Nanobody recognition of a bacterial SH3 domain-containing protein

The target is an SH3 domain-containing protein from Betaproteobacteria.

Target sequence: MIVSIDFSLFSSPTKAYGNVTGDICIDGSVQVGDDVRILQPEEGDWFTGSLKVISISKIPGDSKLLIGLQDVVTRTPEDAARLCFRFKREIGWFCDVYD

Starting nanobody, numbered sequentially along the chain: QVQLVESGGGSVQAGGSLRLSCAASGNISSVSRMGWFRQAPGKEREGVAALLKVTRRTYYADSVKGRFTVSLDNAKNTVYLQMNSLKPEDTALYYCAALSPRVNVELGYLTVKWYWGQGTQVTVSA

Predicted complex (target, then binder):
Amino acid sequence: MIVSIDFSLFSSPTKAYGNVTGDICIDGSVQVGDDVRILQPEEGDWFTGSLKVISISKIPGDSKLLIGLQDVVTRTPEDAARLCFRFKREIGWFCDVYD
Amino acid sequence: QVQLVESGGGSVQAGGSLRLSCAASGNISSVSRMGWFRQAPGKEREGVAALLKVTRRTYYADSVKGRFTVSLDNAKNTVYLQMNSLKPEDTALYYCAALSPRVNVELGYLTVKWYWGQGTQVTVSA
Repeated sequence: MIVSIDFSLFSSPTKAYGNVTGDICIDGSVQVGDDVRILQPEEGDWFTGSLKVISISKIPGDSKLLIGLQDVVTRTPEDAARLCFRFKREIGWFCDVYD
Repeated sequence: QVQLVESGGGSVQAGGSLRLSCAASGNISSVSRMGWFRQAPGKEREGVAALLKVTRRTYYADSVKGRFTVSLDNAKNTVYLQMNSLKPEDTALYYCAALSPRVNVELGYLTVKWYWGQGTQVTVSA
């Protein structure tokens, strides 16, 4: 089934960087607590490429689901920007960067 | 497998309009994003416009924003690119693209497939 994904990206434990949204096809069922692979892991990368499902809700007037994933906390704004670039280029997702 | 067939390319004078179409067929149920890329001679292929199928959210390159509009007819599985106020710089081979990111939660893996049309030429003369 095709679902919509939503989570936040932080450039430090206390500083929000942006919001990531996109669509993905999930094979089988999905539950809160499941891990979802959203990027291929790269050797030596601190980000594993998977995030935990923290919420599942219905889009009003639609049978489609909105899946909230665990927020990603990077160490620096540069790491956050690199992840946004990977989401855009590798899986076509949208990153709204905050001012 | 997803097959993409573009149409609507051609020649037009600067300031003119064209509408490109891309008909999708095959296993299209897993396609999450459709859009348009272009490649001018001697340049790298660049993204032009894209649409998410679930939310209908759209994206545009800065160079085309306000002039181009992407849309989807779900009943026909066809994505369109309306190109207005065309410039010589818009001259390129235009490709339809479809993206199918798929995750198997139980097995914990991600597969991402891109599907491409053969392209349709757009030529804008001064």

All structures and binding outcomes here are computed predictions, and none is a laboratory measurement.

When N104L/V105P is applied to the starting design, binding is predicted to weaken greatly. In the binder's CDR3, Asn104 only grazes target Asp27, while Val105 rests against target Asp34. The variant has no reliable bound structure. Proline may restrict the loop's shape, but its effect cannot be separated from the leucine's. The start remains the working design.

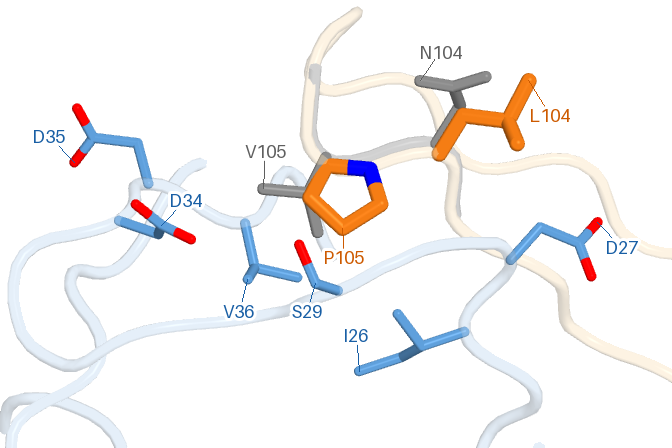
N104L/V105P is shown near target Asp27 and Asp34, with old side chains gray, new ones orange and target residues blue. Each close-up shows one of several predicted models, with close polar atoms joined by dashes; some don't hold up in repeat predictions, and the text doesn't count them.

The predicted outcome for K53R/G108N, compared with the working design, is a gain. Binder position 53, in CDR2, only brushes target Asp23 with either side chain. In CDR3, Asn108 keeps glycine's backbone hydrogen bond to target Arg37, now also lies against that residue, and hydrogen bonds to target Ser50. These additions plausibly help, though neither replacement is tested alone. Both are carried forward.

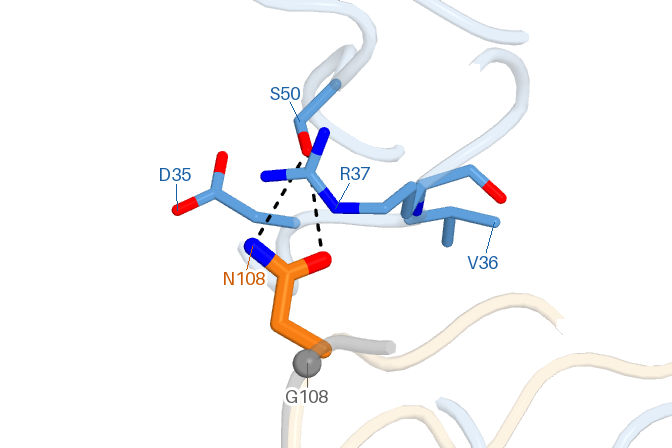
G108N is shown with target Asp35, Val36, Arg37 and Ser50.

As for S32T/R102L, the nanobody is expected to bind better. In CDR1, Ser32 meets only target Asp23, whereas threonine, with its extra methyl group, also reaches Ile2 and Ile24. Binder Leu102 gives up arginine's salt bridge to target Asp27 but stays against Cys25 and Asp27. Elsewhere, binder Val105 gains target Val30, while binder Val54 and Arg57 lose some contacts. Added nonpolar packing may outweigh the losses, and both replacements join the working design.

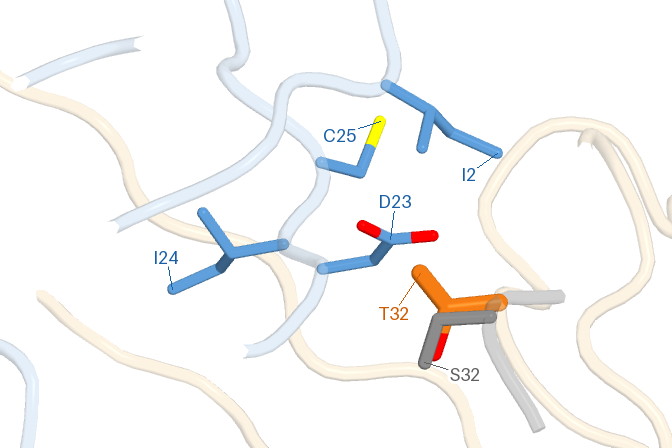
S32T is shown with target Ile2, Asp23, Ile24 and Cys25.

When S29T/V103P/V112F is applied, predicted binding weakens sharply. Binder Ser29 is marginal to the interface, and Val112 touches target Ile91. Binder Val103 nestles among target Ile24, Ile26, Val36 and Arg37 and pairs its backbone with Cys25 and Asp27. Proline lacks an amide hydrogen for such pairing, which may explain why no dependable complex emerges.

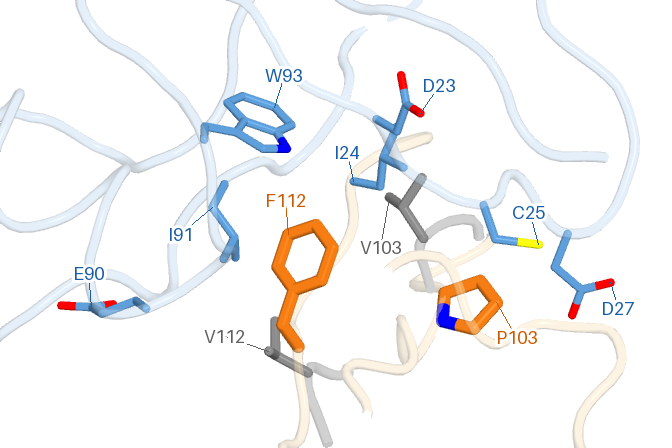
V103P/V112F is overlaid on the earlier design's pose, near target Cys25, Asp27 and Ile91.

The computed outcome for R53D/L99R, against the working design, is a large loss. Binder Arg53 only skims target Ile2, but Leu99 in CDR3 makes a hydrophobic contact with target Ile91. The variant cannot be placed with confidence, perhaps because a charged arginine is a poor partner for isoleucine.

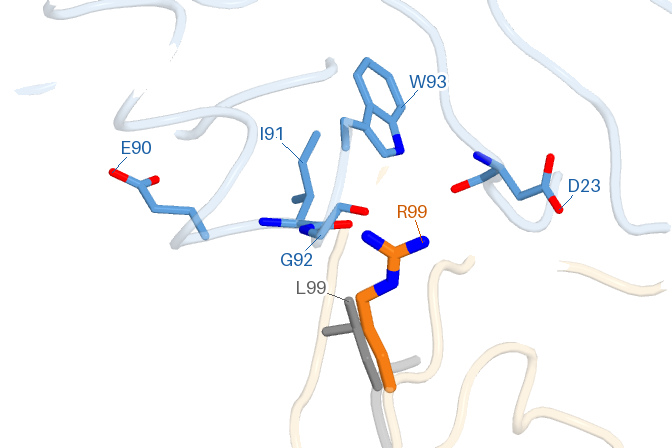
L99R is overlaid on the earlier design's pose, near target Glu90, Ile91 and Trp93.

As for S30Y/L110E/W114Y, the nanobody is predicted to bind far worse. Binder Ser30 lies against target Cys25, and Trp114 just reaches target Arg89 and Glu90. Binder Leu110 covers target Arg37, Ile38 and Leu39 and makes a backbone hydrogen bond to Gln40. No clear binding mode remains. Despite the nearby arginine, glutamate may be costly to bury there.

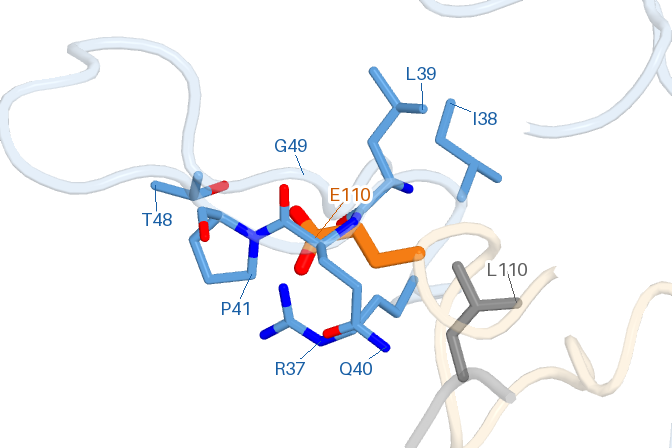
L110E is overlaid on the earlier design's pose, near target Arg37, Ile38, Leu39 and Gln40.

When V31T/T32A is applied, the hold on the target is expected to weaken greatly. In CDR1, Val31 hardly meets target Ile2, while Thr32 spans target Ile2, Asp23 and Ile24. Alanine may be too small to fill that space, although the variant yields no trustworthy structure to confirm this.

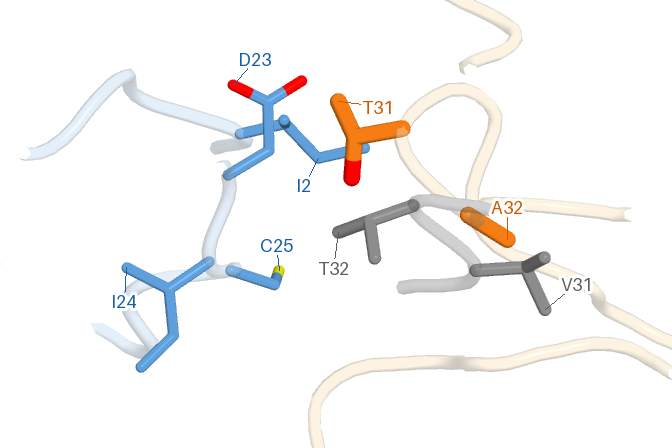
V31T/T32A is overlaid on the earlier design's pose, near target Ile2, Asp23 and Ile24.

The predicted outcome for T55K/P101W/N108Q, relative to the working design, is a heavy loss. Binder Thr55 grazes target Asp62 and Lys64, and Asn108 bonds to target Arg37 and Ser50. Binder Pro101 sits against target Ile24, with a backbone hydrogen bond to Cys25. The variant's placement is uncertain, but a bulky tryptophan could push the paired backbones apart.

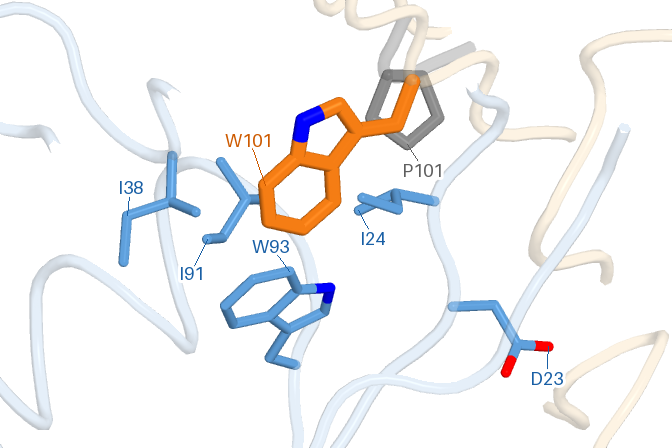
P101W is shown with target Ile24, Ile38, Ile91 and Trp93.

As for V105T/L110W/V112R, modelled binding ends up much worse. These replacements alter aliphatic contacts in CDR3: Val105 with target Val30 and Asp34, Leu110 with target Arg37 through Leu39, and Val112 with target Ile91. No convincing complex forms, and either added polarity or added bulk could be responsible.

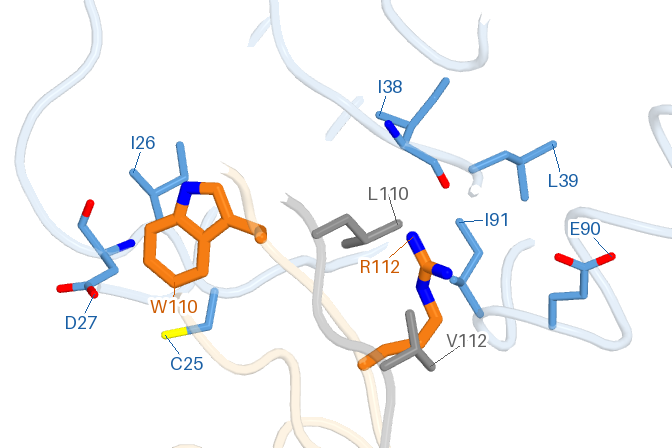
L110W/V112R is overlaid on the earlier design's pose, near target Ile38, Leu39 and Ile91.

When T32V/V105H is applied, predicted affinity falls steeply. Valine preserves the shape of binder Thr32 but removes its hydroxyl, at a position beside target Asp23. Histidine puts a larger, polar ring where binder Val105 meets target Val30 and Asp34. Without a reliable structure for the variant, neither can be singled out.

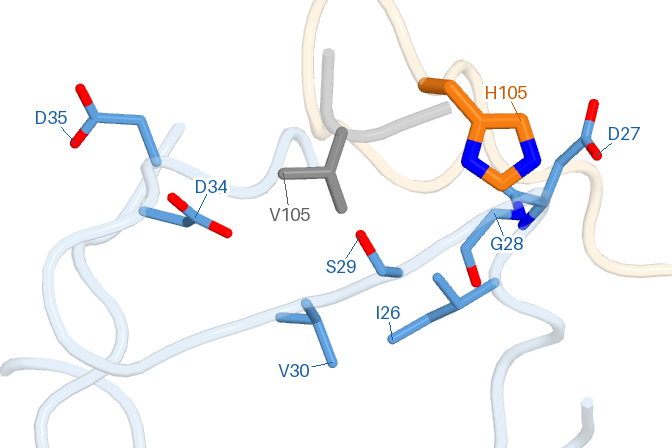
V105H is overlaid on the earlier design's pose, near target Asp27, Val30 and Asp34.

The computed outcome for S30F/V103A, set against the working design, is a loss. Binder Phe30 contacts target Cys25 as serine does. Binder Ala103 retains the backbone pairing and the contact with target Ile24, but no longer reaches Ile26, Val36 or Arg37. That lost packing is a likely cause, and new contacts from binder Val54 and Arg57 apparently do not compensate.

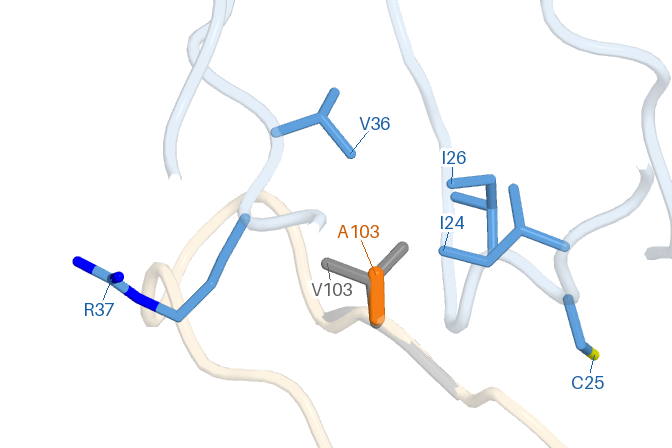
V103A is shown with target Ile24, Ile26, Val36 and Arg37.

As for Y59A/V103T/L110K, the design is predicted to bind far worse. Alanine removes the ring that binder Tyr59, in CDR2, lays against target Phe94. Binder Thr103 brings a hydroxyl to the hydrophobic site formed by target Ile24, Ile26 and Val36, and binder Lys110 puts a positive charge near target Arg37. Any of these could be costly, and no well-defined complex is found.

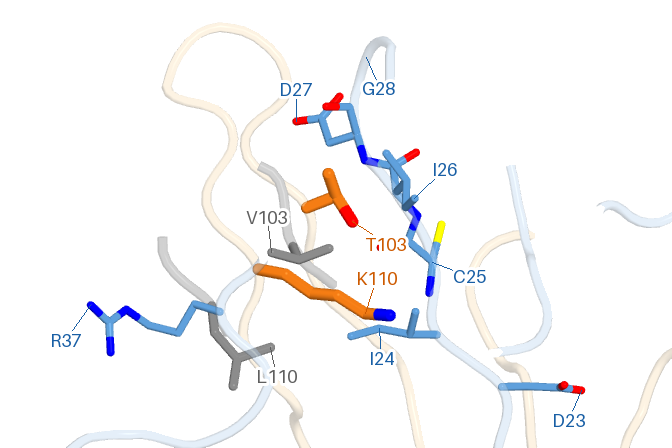
V103T/L110K is overlaid on the earlier design's pose, near target Ile24, Ile26 and Arg37.

When S30N/L110I is applied, binding is expected to weaken greatly. Binder Asn30 stays on target Cys25, while Ile110 keeps its backbone hydrogen bond but shifts its packing from target Leu39 to Gln40. Binder Val103 loses target Ile26 and Arg37, and binder Arg33 loses its hydrogen bond to target Gly92, although binder Val54 and Arg57 gain contacts. Branching closer to the backbone at position 110 may disturb the neighbouring fit.

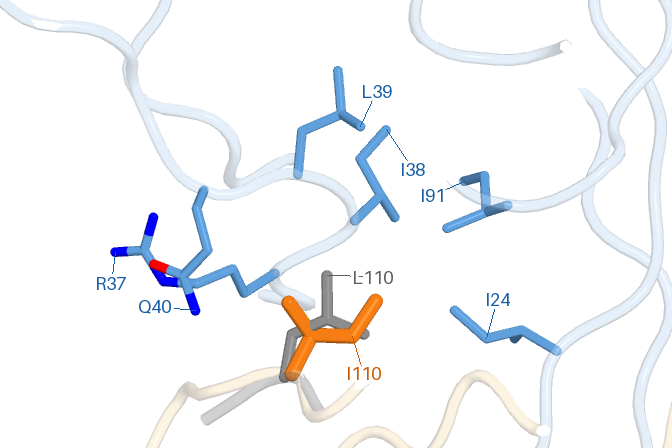
L110I is shown with target Arg37, Ile38, Leu39 and Gln40.

The modelled outcome for S30I/N108L, compared with the working design, is a large loss. Isoleucine enlarges binder position 30 beside target Cys25. At binder position 108, leucine is similar in shape to asparagine but cannot make its side-chain hydrogen bond to target Ser50. That may contribute, though the bound structure is too uncertain to show it.

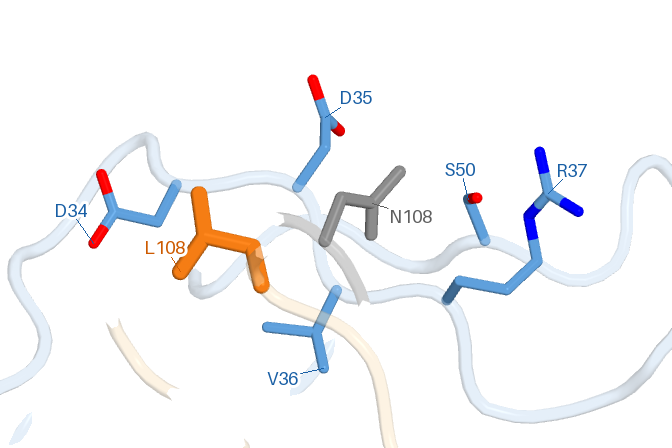
N108L is shown with target Asp35, Arg37 and Ser50.

As for Y59R/L99D, predicted binding ends up much worse. Both replacements put a charge against a nonpolar partner, since binder Tyr59 rests on target Phe94 and binder Leu99 on target Ile91. Aspartate may also be repelled by nearby target Glu90. The design has no dependable placement, as with arginine at position 99, which hints that neither charge suits this site.

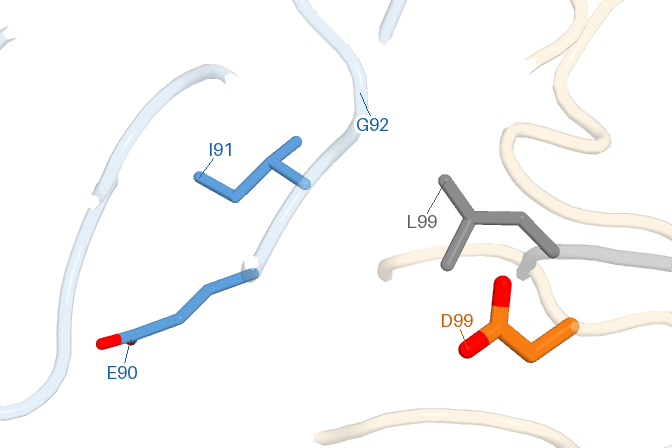
L99D is shown with target Glu90, Ile91 and Gly92.

When Y59N/P101K is applied, computed affinity drops sharply. Asparagine at binder position 59 gives up the aromatic contact with target Phe94, while a long, charged lysine takes the place of compact binder Pro101 beside target Ile24. No clear binding mode survives. Like tryptophan, lysine may be too large for this spot.

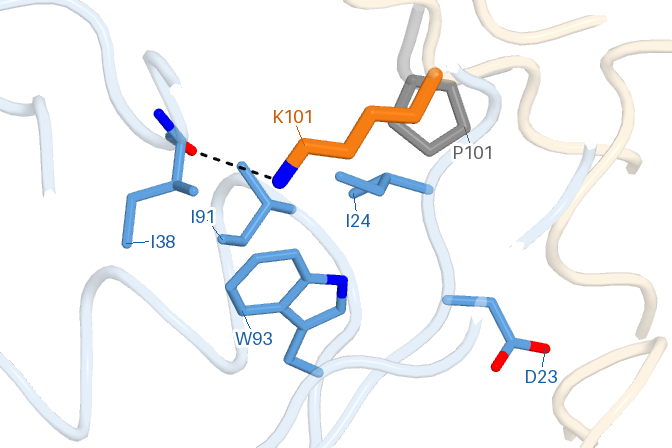
P101K is shown with target Ile24, Ile38, Ile91 and Trp93.

The predicted outcome for I28L/T55S/P101A, relative to the working design, is a gain. Binder position 28 makes no lasting target contact with either side chain. Where threonine only grazes target Asp62 and Lys64, binder Ser55 hydrogen bonds to target Asp23 through both backbone and side chain, and binder Leu52 and Val54 also gain contacts with that aspartate. Binder Ala101 keeps the backbone bond to target Cys25 and moves its packing from Ile24 to Ile91, which binder Val112 releases. The closer fit of CDR2 around target Asp23 is a plausible cause, and all three replacements are carried forward.

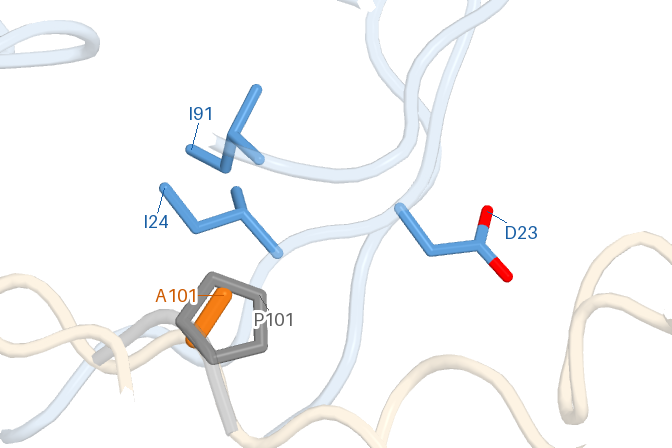
P101A is shown with target Asp23, Ile24 and Ile91.

As for T32S/L110G, the nanobody is expected to bind far worse. Serine takes away the methyl group that seems to help binder Thr32 reach target Ile2 and Ile24. Glycine removes the whole side chain of binder Leu110, which now touches target Ile91 as well as Arg37, Ile38 and Leu39. Lost packing and a more flexible loop could explain the absence of a convincing complex.

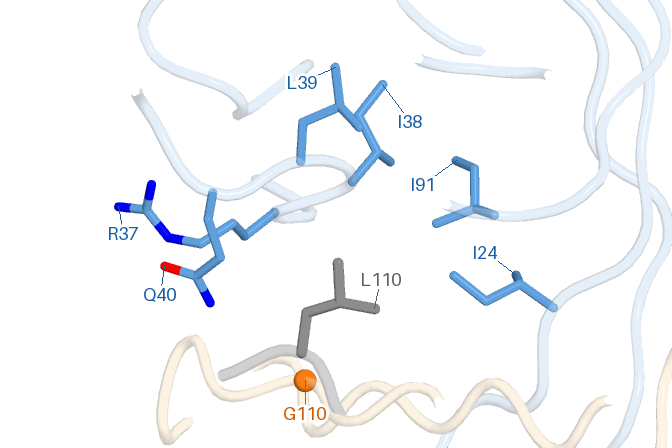
L110G is shown with target Arg37, Ile38, Leu39 and Ile91.

When R33G/S55I/Y59V is applied, binding is predicted to weaken. Binder Arg33 lies against target Gly92 and hydrogen bonds to its backbone, whereas glycine makes no lasting contact. Binder Ile55 keeps the backbone bond to target Asp23 but trades the hydroxyl's bond for packing, and binder Val59 still touches target Phe94. The missing hydrogen bonds may outweigh contacts gained by binder Val54 and Asn108, and the working design is unchanged.

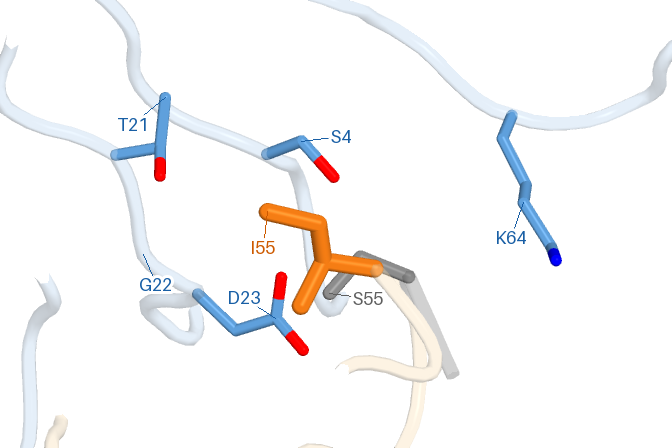
S55I is shown with target Thr21, Gly22 and Asp23.

The best design overall carries I28L/S32T/K53R/T55S/P101A/R102L/G108N. Its interface is modelled with confidence, and it is predicted to bind far better than the start.

Final nanobody: QVQLVESGGGSVQAGGSLRLSCAASGNLSSVTRMGWFRQAPGKEREGVAALLRVSRRTYYADSVKGRFTVSLDNAKNTVYLQMNSLKPEDTALYYCAALSALVNVELNYLTVKWYWGQGTQVTVSA

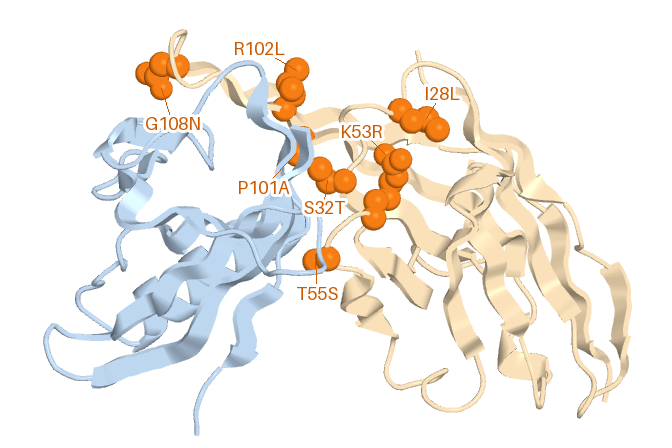
The final complex is shown with the target pale blue, the binder pale orange and the side chains that differ from the start as orange spheres.

The predictions favor a binder whose CDR3 pairs its backbone with the target strand at Cys25 and Asp27 and covers the adjoining nonpolar surface with closely fitted aliphatic side chains. In the binder, that means a small residue at 101, valine at 103 and 105, and leucine at 99 and 110. Leucine also serves at 102, where a salt bridge appears dispensable. Asparagine is favored at 108, though its hydrogen bonds come and go between designs.

In the other loops, the predictions favor threonine at 32 against target Ile2, Asp23 and Ile24, arginine at 33 for the backbone of target Gly92, and serine at 55 to bond with target Asp23. Binder Leu52, Arg57 and Tyr59 gather around target Phe94, with Arg57 also forming a salt bridge to target Asp96.

They disfavor proline at binder position 103 or 105, bulk at 101, charge at 99, loss of the ring at 59, and every alternative tried at 110, even isoleucine. Because each design combines replacements, these preferences are inferences about individual positions.